Researcher: A phenylalanine on a target strand marks this site, offering a binder both its ring and its backbone. The target is a translation elongation factor EFTu-like domain-containing protein from Nocardia.

Target sequence: MTEVNFTVTDVFDIQTRDGLLVAGQLVSGEITAGDVLRNATTGKPVTVLGVEFHSSREPGRFTLIIDRRDHAHIQVGQHLEGPR

Starting minibinder, 94 residues: GKVKVLEFDFKKNEFTEEEATVFDRDKYGRPPMTLKELKEHLKKELKKKPKFLKKVLKEVKKLLKKGKKIISFTYEKAKRGGGPSSEHIFIVFN

Folding the sequences together gives this model.
Amino acid sequence: MTEVNFTVTDVFDIQTRDGLLVAGQLVSGEITAGDVLRNATTGKPVTVLGVEFHSSREPGRFTLIIDRRDHAHIQVGQHLEGPR
Amino acid sequence: GKVKVLEFDFKKNEFTEEEATVFDRDKYGRPPMTLKELKEHLKKELKKKPKFLKKVLKEVKKLLKKGKKIISFTYEKAKRGGGPSSEHIFIVFN
């Protein structure tokens, strides 16, 4: 089973980008650009536009580019899951 | 801290460069990505787009040859539906 579980640790709004940067820990599963995740608490959708890669120094830490229309669906400390 | 961002727009087939501020402490203090790591990720993300893969790798190699440190790489996919978005690559370097 490869269901996604991602814990949100930070949210950044960078004015020159189409999306919202959401940093966190990928606890399980894999996330790919184009996935639609959901807030584990509220069930609201979270559309992943892209994934930011860094050096492999901290495995499991990712920054996601999230559709700005979903900004209200995400808060620090919440979990994202899916897709189903 | 301040970094630069090389942006590639797949639709326009153009690179642009901007200055940006990095607020995520882990991004600012992380070791630079190696060419090997960048190739692995770019090949995975762009395996069905070999012309763009070649073009992006050429620019990455230019940055490294100039002694730049590449901090991160983002592949952002165009999304159907209501929001403004388009397919891009962003490369953060300093």
């Amino acid at each position: 089973m490869t269901e996604v579980n991602f814990t949100v640790t930070d949210v950044f709004d960078i004015q020159t980008r189409d999306g919202l940067l959401v940093a966190g820990q990928l606890v399980s599963g894999e996330i790919t650009a184009g996935d639609v995740l959901r807030n584990a608490t509220t069930g609201k959708p979270v559309t992943v536009l892209g994934v930011e890669f860094h050096s492999s120094r901290e495995p499991g830490r990712f920054t996601l580019i999230i559709d700005r229309r979903d900004h209200a669906h995400i808060q620090v400390g919440q979990h994202l899951e899916g897709p189903r | 801290g301040k970094v630069k961002v090389l942006e590639f727009d797949f639709k326009k087939n153009e690179f642009t460069e901007e200055e940006a501020t990095v607020f995520d402490r882990d991004k600012y203090g992380r070791p630079p990505m190696t060419l090997k790591e960048l190739k692995e990720h770019l090949k995975k993300e762009l395996k069905k787009k070999p012309k763009f893969l070649k073009k992006v790798l050429k620019e990455v190699k230019k940055l490294l040859k100039k002694g730049k440190k590449i901090i991160s790489f983002t592949y952002e996919k165009a999304k159907r539906g209501g929001g403004p978005s388009s397919e891009h690559i962003f490369i953060v370097f300093n």

How do they meet?

Modeller: All structures and outcomes here are predictions, untested by experiment. The binder's third strand runs along target residues L49 to F53, the phenylalanine you mention. A binder loop and the first helix cover target F53, H54 and the loop beyond. Each variant is compared with the parent, meaning the best design so far.

Researcher: What does D24K+R30L+M33I+E76R do to the binder?

Modeller: Computed binding goes down. In the parent's loop, D24 touches target F12, R30 forms a salt bridge with target E58, and M33 lies against target F53 and H54. On strand 3, E76 meets target L49 and I65. The variant cannot be placed reliably, so its contacts are unknown, and no single replacement can be blamed.

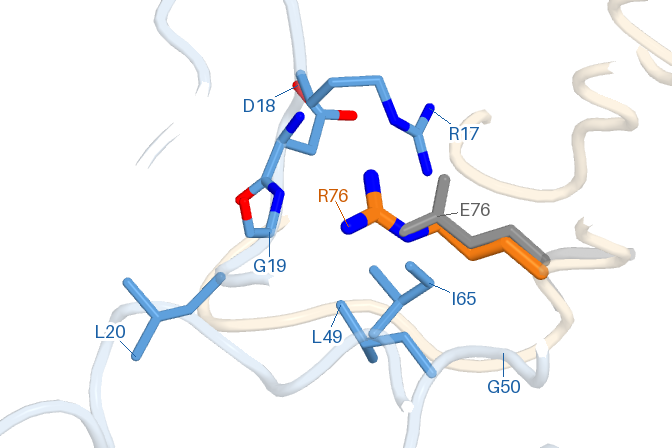
E76R laid onto the parent's pose near target D18, L49 and I65, with the old side chain gray, the new one orange and target residues blue. Each close-up shows one of several predicted models, with close polar atoms joined by dashes; some don't hold up in repeat predictions, and the text doesn't count them.

Researcher: And K27S+P32A+E37I+F90Y?

Modeller: It is a predicted loss, with no dependable pose. It removes the charge pairing binder loop residue K27 with target E52, and the helix carboxylate of E37 that hydrogen-bonds to target S56. Binder P32 only grazes target S55, while F90 on strand 4 rests on target R17. The lost polar contacts may matter, but the effects cannot be separated.

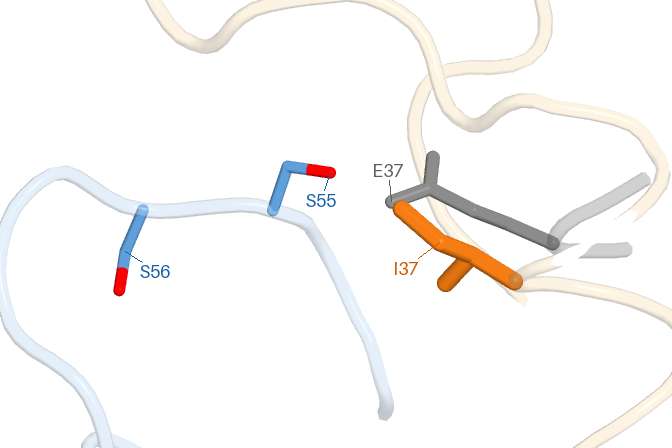
E37I beside target S55 and S56.

Researcher: What about F73N alone?

Modeller: Computed binding falls sharply. Binder F73, on strand 3, both pairs its backbone with target F53 and packs against it. Asparagine could make the same backbone hydrogen bond, yet no trustworthy pose emerges. That suggests a need for the large nonpolar side chain, either for packing or for keeping the strand in shape.

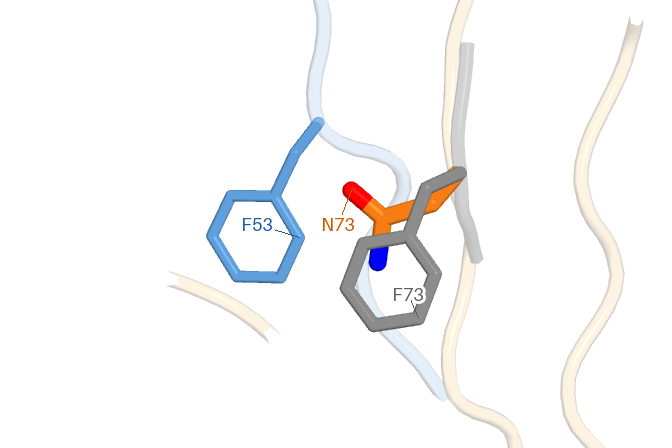
F73N laid onto the parent's pose, with target F53.

Researcher: How does M33D fare?

Modeller: It is inferior by the score, and its placement is uncertain. The parent's loop methionine fits against target F53 and H54. Aspartate is shorter and costly to withdraw from water, so it probably suits those rings poorly.

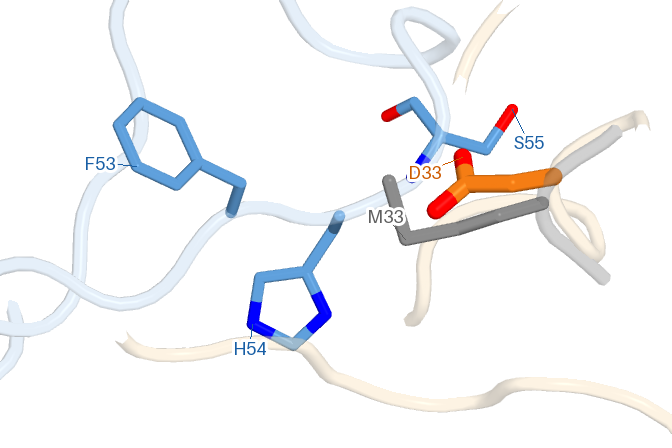
M33D laid onto the parent's pose near target F53, H54 and S55.

Researcher: What happens with V92R?

Modeller: It gives a predicted gain and becomes the parent. On binder strand 4, valine and arginine alike only brush target E52, so the contacts do not explain the result. A positive charge near that glutamate may be favorable.

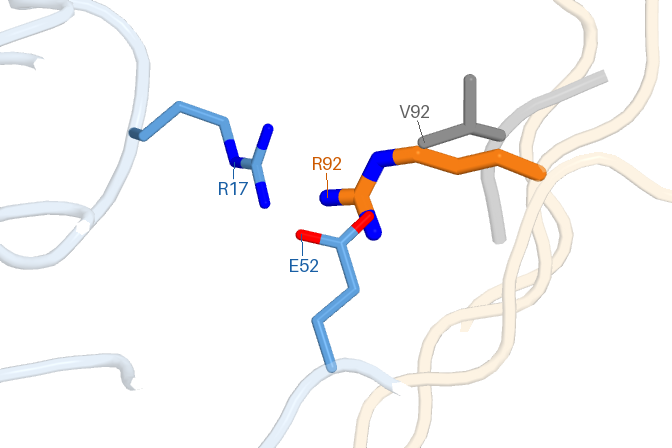
V92R with target R17 and E52.

Researcher: And R30D?

Modeller: That is predicted to impair binding. Binder R30 lies on target H54 and pairs with E58, although it is also near the positive target R61. Aspartate gives up the salt bridge and hardly reaches H54, which plausibly accounts for the loss in this parent.

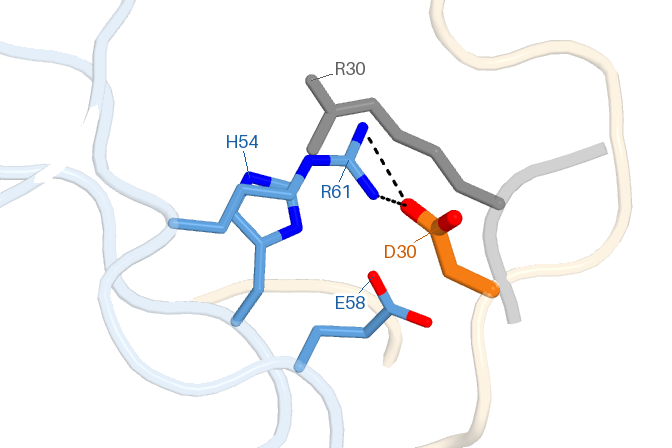
R30D with target H54, E58 and R61.

Researcher: What does F23S do?

Modeller: Computed binding goes down. In this parent, binder loop residue F23 rests on target I14, whereas serine holds no lasting contact. Binder R25 also switches its salt bridge from target E52 to E58, approaching target R61, and binder F90 picks up target R17. Either the lost nonpolar contact or the rearrangement could be responsible.

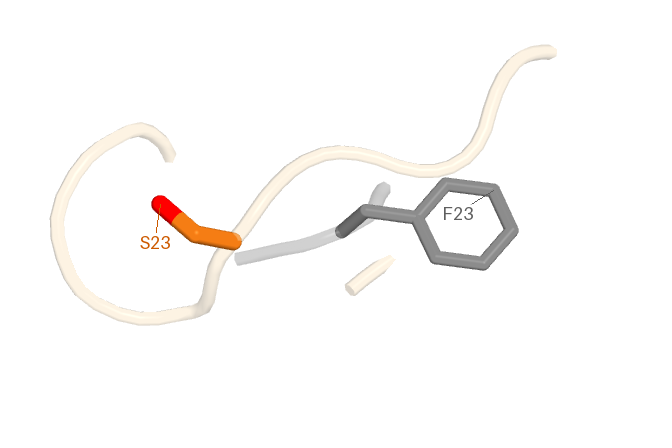
F23S, with the old binder laid onto the new pose and no target residue near enough to draw.

Researcher: How about F23K+E45Y+S72D+T74G?

Modeller: It is far inferior by the score and docks differently. Binder residue 23 leaves target I14 for V11 and D13, while helix position 45 has no stable contact before or after. On strand 3, S72D trades a hydrogen bond to target E52 for contact with H54, and T74G loses packing on target E52 and I65. An acid near E52 and a flexible glycine in the strand are both suspects.

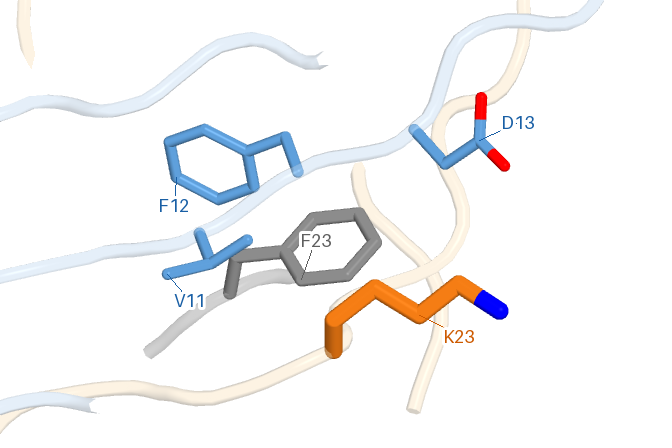
F23K near target V11, F12 and D13, with the old binder laid onto the new pose.

Researcher: And R30S+T74L+K77E+R92I?

Modeller: This is a large predicted loss, again in another pose. Binder residue 30 loses its bridge to target E58, and residue 77 on strand 3 loses target A33 and its backbone bond to L49. Binder L74 now meets target H54 and T63, and I92 meets target F12. These new contacts apparently cannot make up for the original strand pairing.

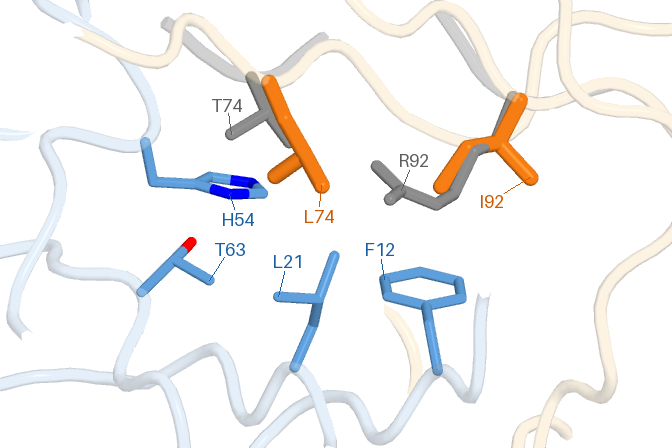
T74L and R92I near target F12, L21, H54 and T63, with the old binder laid onto the new pose.

Researcher: What about T74Q?

Modeller: It is less likely to bind, by the model. Glutamine touches target E52 and I65 just as threonine does, so the contacts offer no explanation. Threonine branches at its beta carbon, a shape that favors strands, and losing that may be the cost.

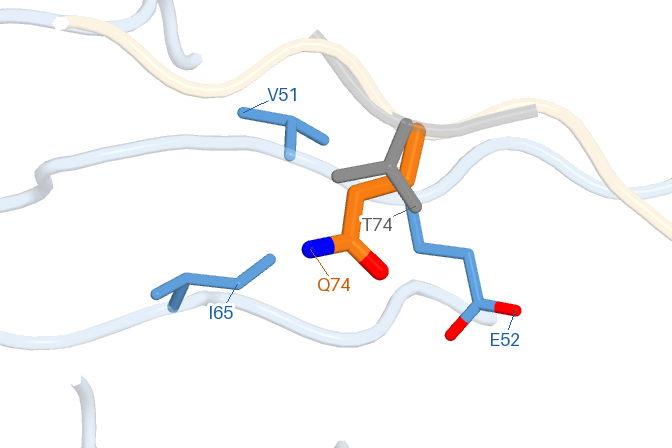
T74Q with target V51, E52 and I65.

Researcher: What follows from E37K?

Modeller: Computed binding drops steeply, and the pose becomes unreliable. The parent's helix glutamate lies against target S55 and S56 and hydrogen-bonds to S56, including its backbone. Lysine cannot accept those bonds, and its length or positive charge may also fit this loop badly.

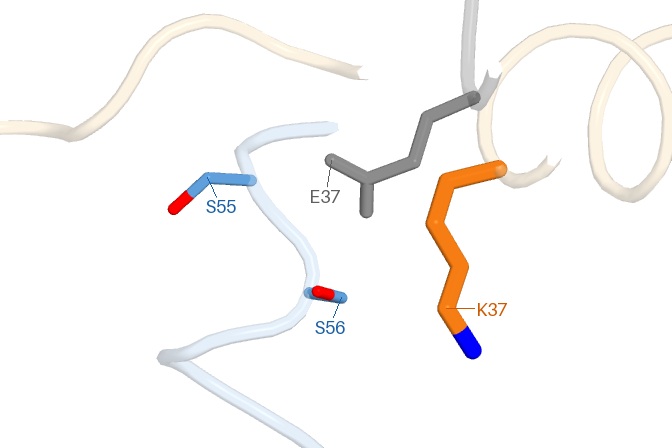
E37K beside target S55 and S56.

Researcher: And T74I?

Modeller: It is about level by the score, so the parent keeps threonine. Isoleucine retains target E52 and I65. Elsewhere, binder M33 and E45 gain target S55 and F53, while binder R25 and K79 lose target E52 and L49, respectively. Isoleucine is also beta-branched, which fits the idea that shape matters more than polarity here.

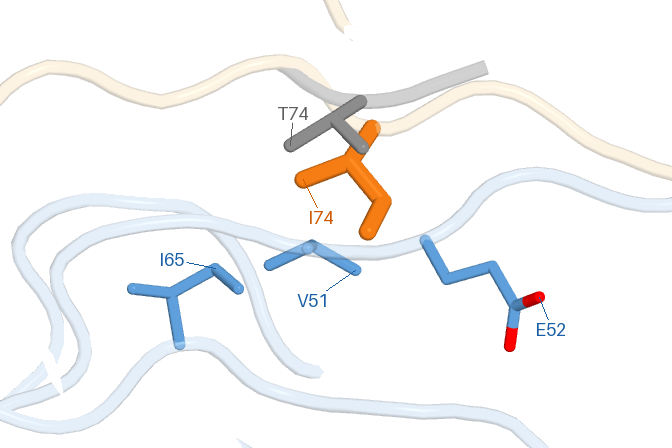
T74I with target V51, E52 and I65.

Researcher: How does S72Y do?

Modeller: It is predicted to impair binding greatly. Tyrosine still touches target E52 but lacks serine's hydrogen bond to it. The pose shifts, separating binder R30 from target E58 and binder P31 from target S55 and R57. The ring is probably too bulky for this strand position.

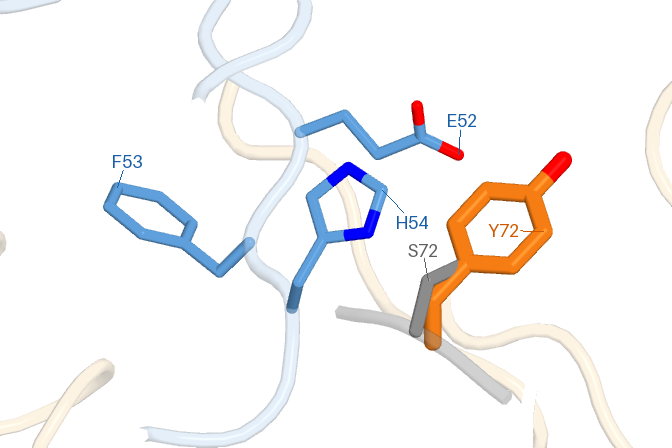
S72Y with target E52, F53 and H54.

Researcher: What about R30S+F73I+K77F+R92I?

Modeller: It is much less likely to bind, by the model, and has no convincing placement. It removes the binder arginines near target E58 and E52, and alters the strand residues that pair with target F53 and L49. Losing the F73 ring may contribute, as F73N suggests, but this variant does not isolate it.

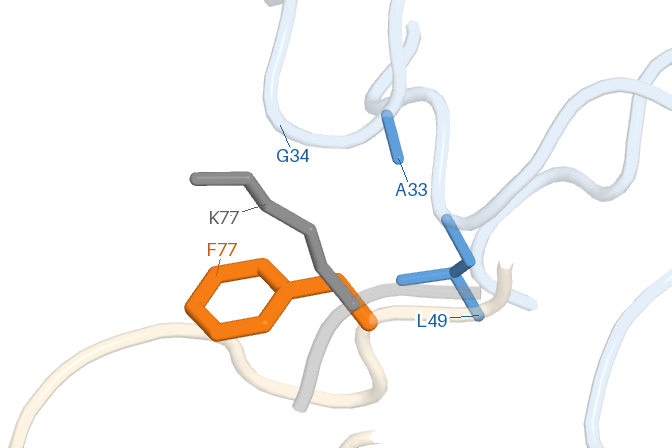
K77F with target A33, G34 and L49.

Researcher: And F23S+D24E+R30D+E37L?

Modeller: Computed binding goes up greatly, and this becomes the parent. In the binder loop, S23 keeps contact with target I14, E24 skims target F12 and I14 where aspartate had no steady partner, and D30 rests on target H54 without the E58 bridge. On the helix, L37 keeps target S55 but gives up the S56 hydrogen bonds. Binder P31 loses target R57 and E58, while binder R25 leaves target E52 to lie on L21 and H54, hydrogen-bonding to the histidine.

F23S and R30D are each predicted losses alone, so their effects depend on their neighbors. The combination may let the loop settle differently, but neither D24E nor E37L appears alone, and no replacement can take the credit.

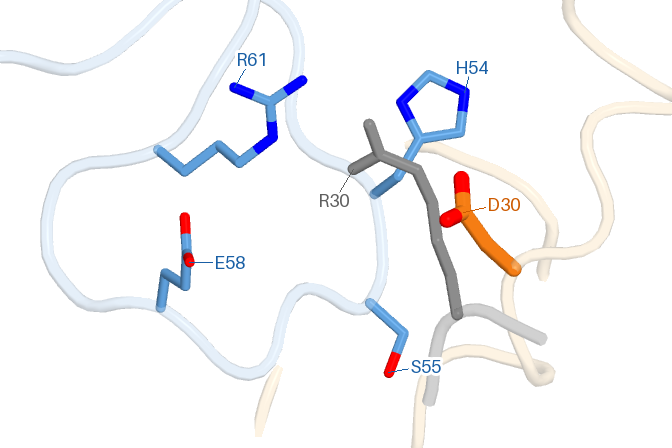
R30D with target H54, S55, E58 and R61.

Researcher: What does D30T do from there?

Modeller: Computed binding is essentially unchanged, and D30 stays. Threonine has only slight contact with target H54. Binder R25 gains a hydrogen bond to target T63, and binder P31 and M33 add contacts with target S55, but binder Y28 loses its bond to target D10. These changes may offset one another.

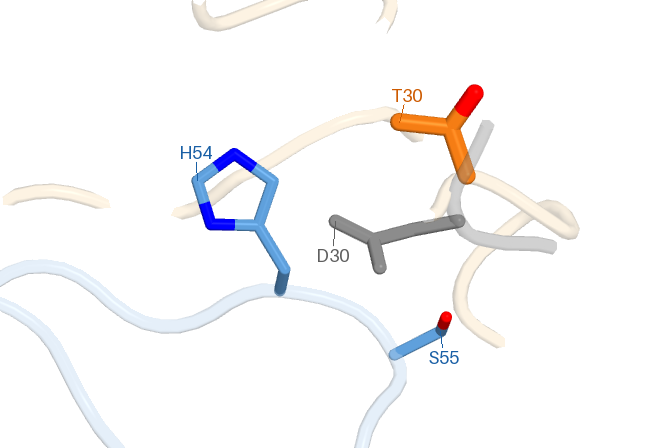
D30T beside target H54 and S55.

Researcher: And K79Q?

Modeller: It roughly ties by the score, so K79 is kept. This binder loop lysine only grazes target L49 in the parent, and glutamine has no persistent contact, so there is probably little to lose.

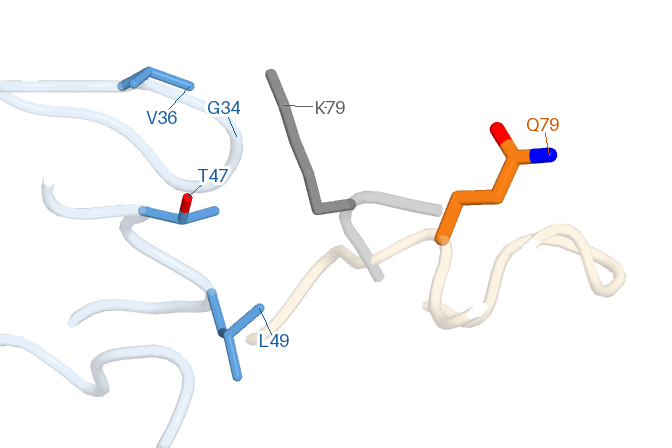
K79Q near target G34, V36, T47 and L49.

Researcher: Which design is best overall?

Modeller: The one carrying F23S+D24E+R30D+E37L+V92R. It is far superior to the start by the score, and its interface is predicted with confidence.

Its sequence: GKVKVLEFDFKKNEFTEEEATVSERDKYGDPPMTLKLLKEHLKKELKKKPKFLKKVLKEVKKLLKKGKKIISFTYEKAKRGGGPSSEHIFIRFN

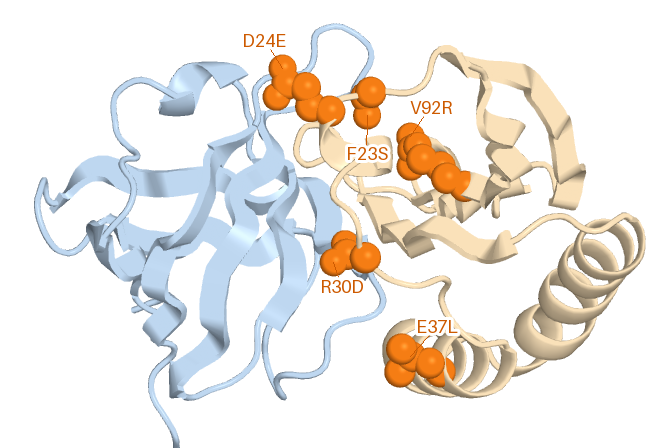
The final complex, with the target pale blue, the binder pale orange and side chains that differ from the start as orange spheres.

Researcher: What does this target want from a binder?

Modeller: The predictions favor a paired strand, with binder F73, Y75 and K77 making backbone hydrogen bonds to target F53, V51 and L49. Along it they favor small serine at 72, phenylalanine at 73, and beta-branched threonine or isoleucine at 74, over target E52 and I65. Binder M33, H41 and E45 add packing around target F53. Arginine is preferred to valine at binder 92, and in the final design it forms a salt bridge with target E52 despite the nearby target R17.

In the best predicted loop arrangement, binder S23 meets target I14, R25 lies across target F12, L21 and H54, and Y28 reaches target D10 and F12, while helix residue L37 rests on target S55. The replacements at 23, 24, 30 and 37 are supported only as a set. Within that setting, 30 accepts aspartate or threonine and 79 accepts lysine or glutamine.

The predictions argue against a bulky ring at binder 72, asparagine at 73, glutamine at 74, aspartate at 33 and lysine at 37, and against combinations that pull the strand away from its pairing with the target.